User: A cysteine flanked by lysine and isoleucine marks a site on the surface-adhesin protein E-like domain-containing protein from Duganella. What suits a nanobody there?

Target, possibly a single domain: MKIPFIFAGLLLVSVNAAADWTKLTTHPGQVEYVDFSTVRTDGALKQIWQLQDFETEKCIGAACYRSIKSLHQYDCKHETSRIKYVVFYAEAMGQGRDLKTLNERELGSDGEFAPVVPGTQGYYEFQGICGTEQKKK

Starting nanobody: EVQLVESGGGLVQAGGSLRLSCAASGSLSKILGVGWYRQAPGKQRVVVASISNDGSTRYSNSVKGRFTISRDNAKNTVYLQMNSLKPEDTAVYYCWLFGSRLLDYWGQGTQVTVSS

Computed backbone of the complex, before any changes:
């Protein structure tokens, strides 16, 4: 029996990669998403990937991008957060070549832990990631 | 919140020059990029020129050699010197700022009209 084509269909690894962007906020020319399936613990911190998708191609230096992904870290105990990485992508929805990466030392105050402010999108993410832990105490 | 205020647009004859200014104010995070974009009637907004946080510049092919972007860090102001203007440069020009909070900020736009 010839089933090599099923193996290609089974390699729809894209099911995992593309499955779970949840829209958070729409701004003029920009939509923000989060992927709650990417939540992970890094020591005392929890972290999650966020995606921003732009209507207009933008350029920072040689990097002309349509979307970015950012890794956000949350300290659930102290209710603080920072941005750890920002990755620029050539195509929409985090697709295409990764063009440039900035680390926390390149982000100024946004790369340093600061209080998560109620009423912001960061607070929504914080509640989604840390809420179960905060309920326990 | 960040506010961007453009100035310097107007009507100019082909071959002429204009200098656009954009002043940024408000609660500014670290600026990762600033630039100028333009939108001609019936077209999408496209990049004209930008400066990254390391100071490197980029120009669209249609404006290279004619336009110069610069920045005054002390005033949080970005400039676009536009020389040898052509009728196809006619557009609304928008100031753009991208901060480390990963938000775009746009000015209201300033009209540039180049008559032939």
């Amino acid at each position: 029996m010839k089933i090599p084509f099923i193996f290609a269909g089974l390699l729809l690894v894209s099911v995992n990669a593309a499955a779970d962007w949840t829209k958070l906020t729409t701004h003029p020319g920009q939509v923000e998403y989060v992927d709650f399936s990417t939540v992970r613990t890094d020591g005392a911190l929890k972290q999650i990937w966020q995606l921003q998708d732009f209507e207009t191609e933008k350029c920072i230096g040689a990097a002309c991008y349509r979307s970015i992904k950012s890794l956000h870290q949350y300290d659930c105990k102290h209710e603080t957060s920072r941005i750890k990485y920002v990755v620029f992508y050539a195509e929409a929805m985090g697709q295409g070549r990764d063009l440039k990466t900035l680390n926390e030392r390149e982000l100024g105050s946004d790369g340093e832990f600061a209080p998560v402010v109620p009423g912001t999108q960061g607070y929504y993410e914080f509640q989604g990631i840390c809420g179960t832990e905060q309920k326990k105490k | 919140e960040v506010q961007l205020v453009e100035s310097g647009g107007g009507l100019v004859q082909a071959g002429g020059s204009l200098r656009l200014s954009c002043a940024a104010s408000g609660s500014l995070s670290k600026i990762l990029g600033v630039g100028w974009y333009r939108q001609a009637p019936g077209k999408q907004r496209v990049v004209v020129a930008s400066i990254s946080n390391d100071g490197s510049t980029r120009y669209s092919n249609s404006v290279k050699g004619r336009f110069t972007i610069s920045r005054d860090n002390a005033k949080n102001t970005v400039y676009l010197q536009m020389n040898s203007l052509k009728p196809e440069d006619t557009a609304v020009y928008y100031c753009w700022l991208f901060g480390s909070r990963l938000l775009d900020y746009w000015g209201q736009g300033t009209q540039v009209t180049v008559s032939s």

Expert: All structures and binding outcomes here are computed, with no experiment behind them. Numbering is sequential along each chain. Each trial mutates the parent, meaning the best nanobody so far.

User: What about S to A at position 52 and R to Y at 58?

Expert: S52 rests against target I60, and R58 against target C59 and C64. Predicted binding is stronger, and both mutations stay. The partners are unchanged, so less polar side chains probably suit this hydrophobic patch, though neither mutation is isolated.

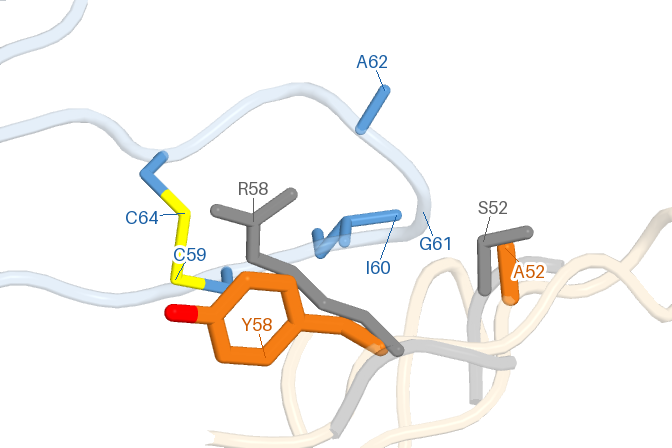
Positions 52 (S to A) and 58 (R to Y), old side chains gray and new orange, with target C59, I60 and C64 blue. In every panel, a dashed line is a polar contact in that particular model; the discussion ignores those that don't recur across predictions.

User: G to N at position 33 and S to T at 56?

Expert: G33 grazes target I60, and S56 target G61. The calculation favors the pair, which joins the parent. N33 meets I60 and hydrogen-bonds to target C59's backbone, while binder K30 gains bonds to target S109 and E112. These plausibly outweigh binder Y37's lost hydrogen bond. T56 remains peripheral.

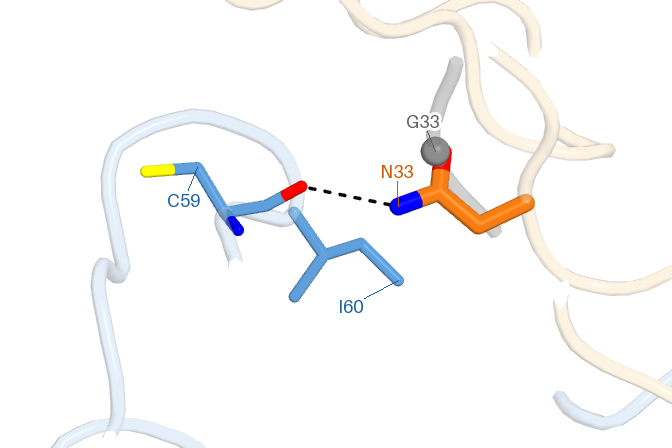
G to N at 33, with target C59 and I60.

User: K to R at position 30, N to R at 53 and G to N at 99?

Expert: K30 bonds to target S109 and E112, N53 to target E106's backbone, and G99 skims target D110. Predicted binding is about the same, so the parent stays. R53 and N99 make no lasting contact, but R30 takes over the E106 bond, perhaps compensating.

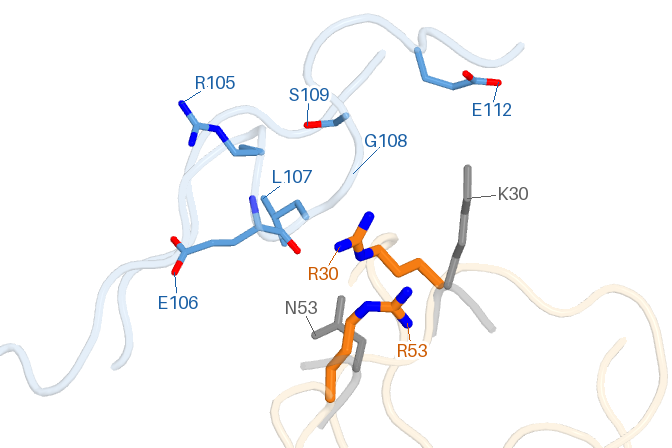
K to R at 30 and N to R at 53, with target E106 and E112.

User: R to W at position 101 and D to E at 104?

Expert: R101 hydrogen-bonds to target S81 and D110, and D104 forms a salt bridge with target K58. This trial is disfavored by the calculation. E104 keeps the bridge, while W101 meets target I83 but loses the S81 bond, suggesting that arginine's hydrogen-bonding tip matters.

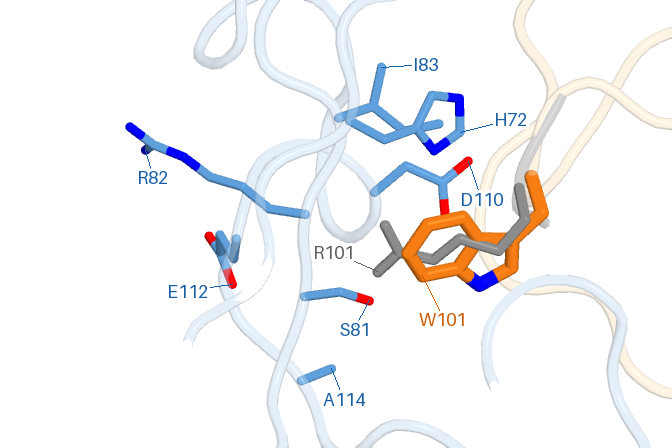
R to W at 101, with target S81, I83 and D110.

User: L to I at position 32, S to M at 100 and L to T at 102?

Expert: L32 touches target I60, L102 and L107. S100's backbone bonds to target D110, and binder L102 covers target I83 and V86. Predicted binding is much weaker. I32 keeps only L107, and T102 disengages as M100 takes its hydrophobic partners, probably rearranging the CDR3 loop unfavorably.

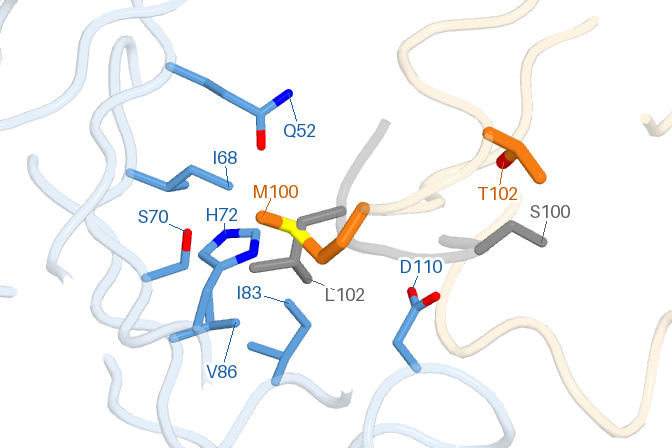
L to T at 102 and S to M at 100 by target I83 and V86, the old binder overlaid on the new pose.

User: L to V at position 32 and G to R at 99?

Expert: L32 spans target I60, L102 and L107, while G99 brushes target D110. The calculation strongly disfavors the pair. Both replacements make only glancing contact. Valine may be too short to bridge the patch, and arginine may disturb the loop.

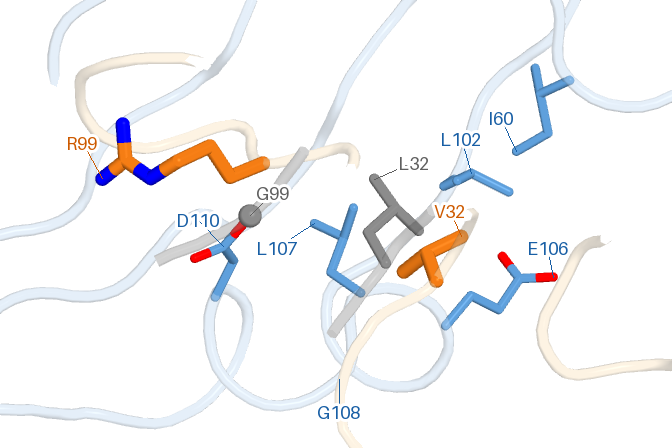
L to V at 32 and G to R at 99, with target I60, L107 and D110.

User: S to A at position 100, L to R at 103 and D to E at 104?

Expert: S100's backbone bonds to target D110, L103 skims target H27, and D104 pairs with target K58. Predicted binding strengthens, and all three carry forward. A100 keeps its bond and R103 stays marginal. The longer E104 holds the bridge while reaching target F54, a plausible gain, although it also appears in the disfavored W101 trial.

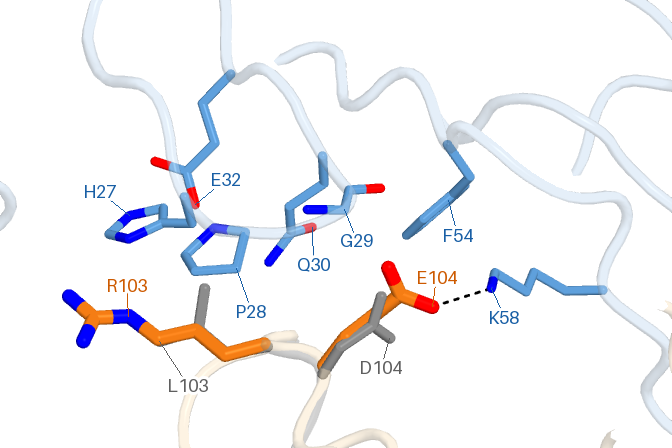
D to E at 104 and L to R at 103, with target H27, F54 and K58.

User: N to R at position 33, A to L at 52 and E to H at 104?

Expert: N33 bonds to target C59, A52 touches target I60, and E104 pairs with target K58. Predicted binding is far weaker, with no reliable placement of the nanobody. Crowding near I60 and loss of the negative charge are possible causes.

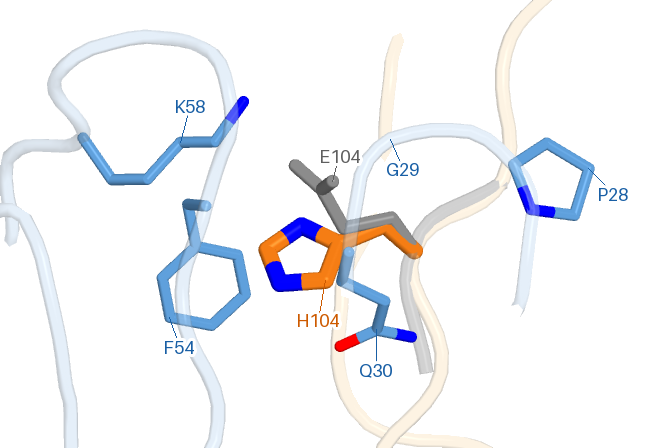
E to H at 104 by target F54 and K58, the variant overlaid on the parent's pose.

User: F to V at position 98 and R to Q at 101?

Expert: F98 lies against target F54 and I68, and R101 bonds to the backbones of target S81, D110 and E112. The pair is heavily disfavored by the calculation. V98 only grazes target Y65, and Q101 bonds through its backbone alone. Lost packing and lost side-chain bonds probably both contribute.

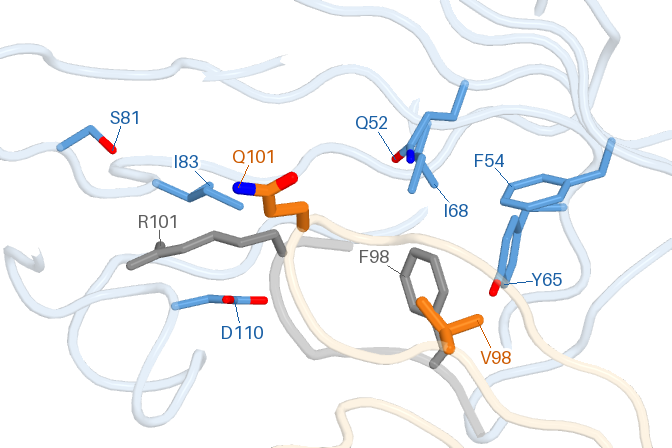
F to V at 98 and R to Q at 101, with target F54, I68 and D110.

User: Y to F at position 58 and G to W at 99?

Expert: Y58 covers target C59 and C64, and G99 lies near target D110. Predicted binding weakens. F58 keeps both partners, while W99 finds no steady one. The contacts leave the decline largely unexplained.

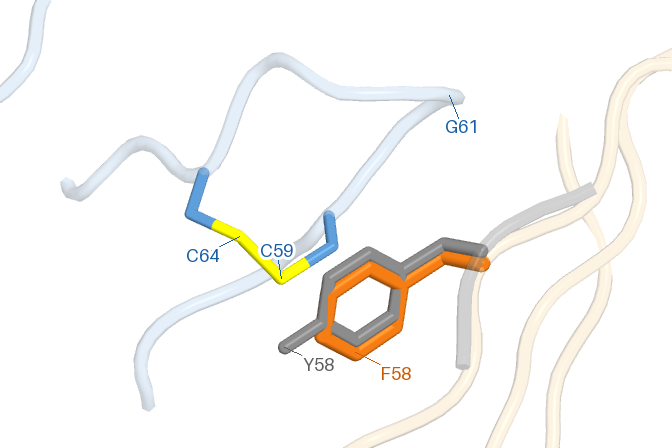
Y to F at 58, with target C59 and C64.

User: L to I at position 32 and G to P at 99?

Expert: L32 now touches target I60 and L107, with G99 beside target D110. The result is much weaker predicted binding. I32 again loses I60, and P99 still only brushes D110. Isoleucine's branching may fit poorly, and proline may restrict the loop.

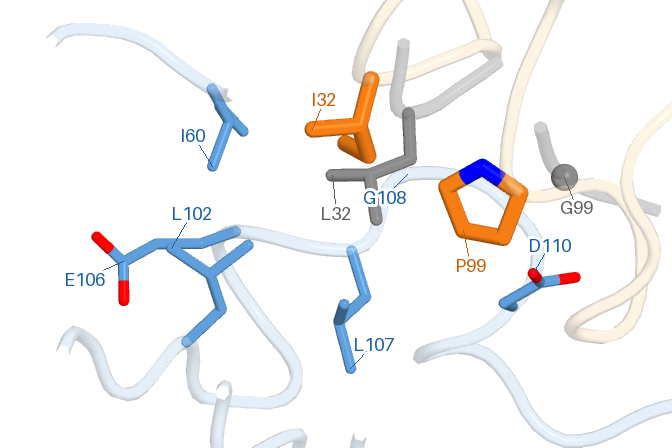
L to I at 32 and G to P at 99, with target I60, L107 and D110.

User: Y to W at position 58 and G to F at 99?

Expert: Y58 sits on target C59 and C64, and G99 hardly reaches target D110. The calculation disfavors this trial. W58 adds target G61, while F99 makes little contact. Bulk at 99 may cost more than the added packing returns.

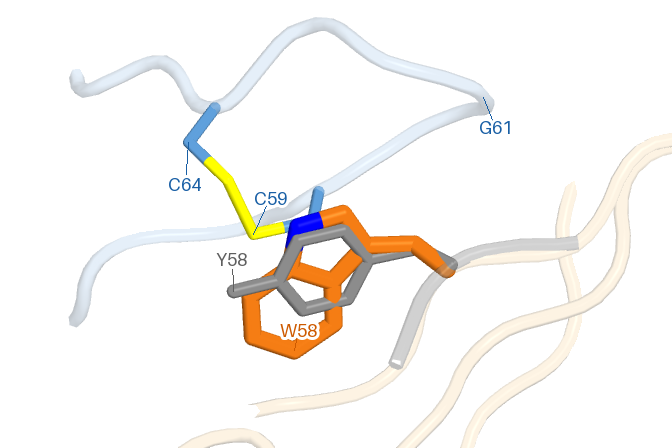
Y to W at 58, with target C59, G61 and C64.

User: F to W at position 98 and L to P at 102?

Expert: F98 contacts target F54 and I68. Binder L102 covers target I83 and V86, its backbone bonding to target Q52 and D110. Predicted binding is weaker. W98 gains contacts, including Q52, but P102 loses V86 and D110. Proline's lack of a backbone NH may be responsible.

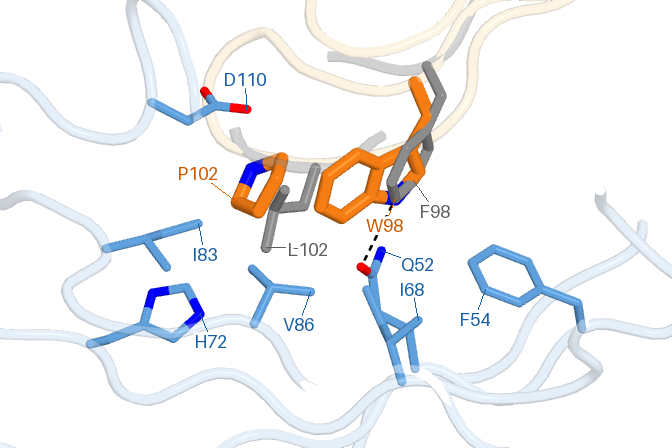
F to W at 98 and L to P at 102, with target Q52, V86 and D110.

User: K to F at position 30, F to N at 98 and G to D at 99?

Expert: K30 pairs with target E112, F98 meets target F54 and I68, and G99 skims target D110. The calculation strongly disfavors these mutations and yields no dependable pose. Removing a salt bridge and aromatic packing while adding an acid near D110 could explain it.

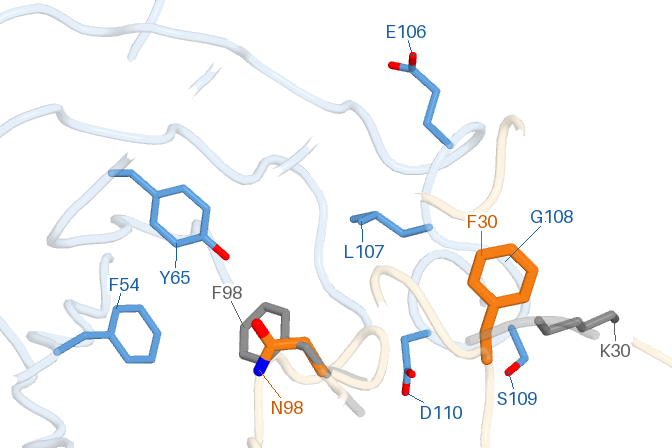
K to F at 30 and F to N at 98, with target F54 and S109.

User: Y to K at position 58 and F to I at 98?

Expert: Y58 rests on the two target cysteines, and F98 on target F54 and I68. Predicted binding falls sharply, leaving the pose uncertain. One or both patches probably need a ring's broad surface.

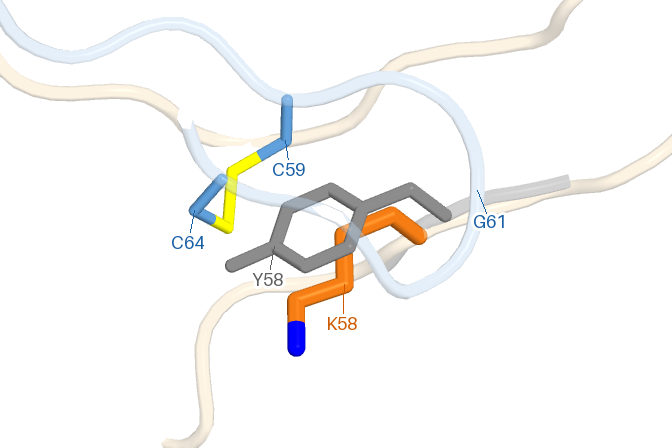
Y to K at 58, with target C59 and C64.

User: S to F at position 50, W to R at 96 and E to L at 104?

Expert: S50 bonds to target C59's backbone, while W96 and E104 engage target K58. Predicted binding is far weaker, and no trustworthy complex emerges. Likely problems include losing the serine's hydroxyl and giving K58 a positive neighbor while removing its acidic partner.

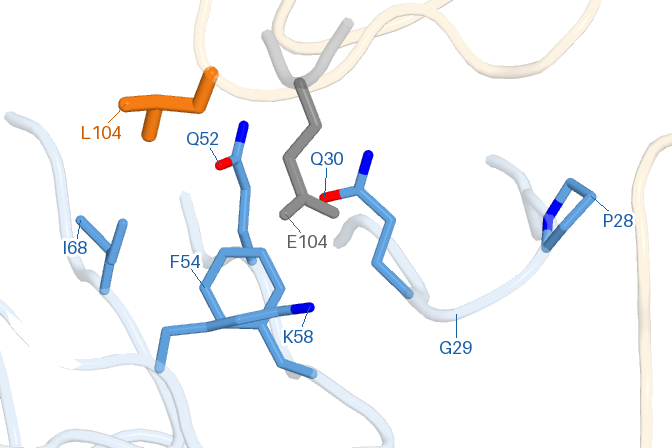
E to L at 104, with target F54 and K58.

User: Which design comes out best?

Expert: The parent carrying N33, A52, T56, Y58, A100, R103 and E104 has far stronger predicted binding than the start, with a confidently modelled interface.

Its sequence: EVQLVESGGGLVQAGGSLRLSCAASGSLSKILNVGWYRQAPGKQRVVVASIANDGTTYYSNSVKGRFTISRDNAKNTVYLQMNSLKPEDTAVYYCWLFGARLREYWGQGTQVTVSS

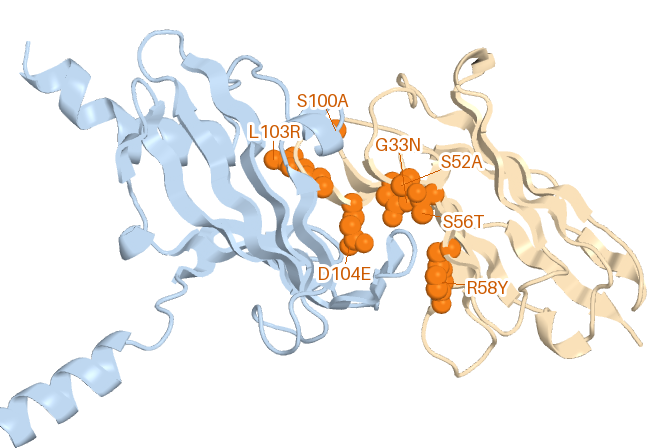
The final complex, target pale blue and binder pale orange, with changed side chains as orange spheres.

User: What does this target want from a binder?

Expert: The predictions favor hydrophobic packing supported by hydrogen bonds. Around target C59, I60 and C64, that means leucine at binder position 32, a small residue at 52, tyrosine at 58, and compact hydrogen-bonding side chains at 33 and 50. Binder F98 supplies a ring for target F54 and I68, and binder L102 covers target I83 and V86.

They also favor complementary charges: binder K30 against target E112, and binder E104, alongside W96, against target K58. Binder N53 and R101 hydrogen-bond to the target's backbone.

Disfavored designs include those with beta-branched residues at 32, nonaromatic ones at 98, bulk at 99, proline at 99 or 102, or no acid at 104. Every trial combines mutations, so these single-position preferences remain inferences.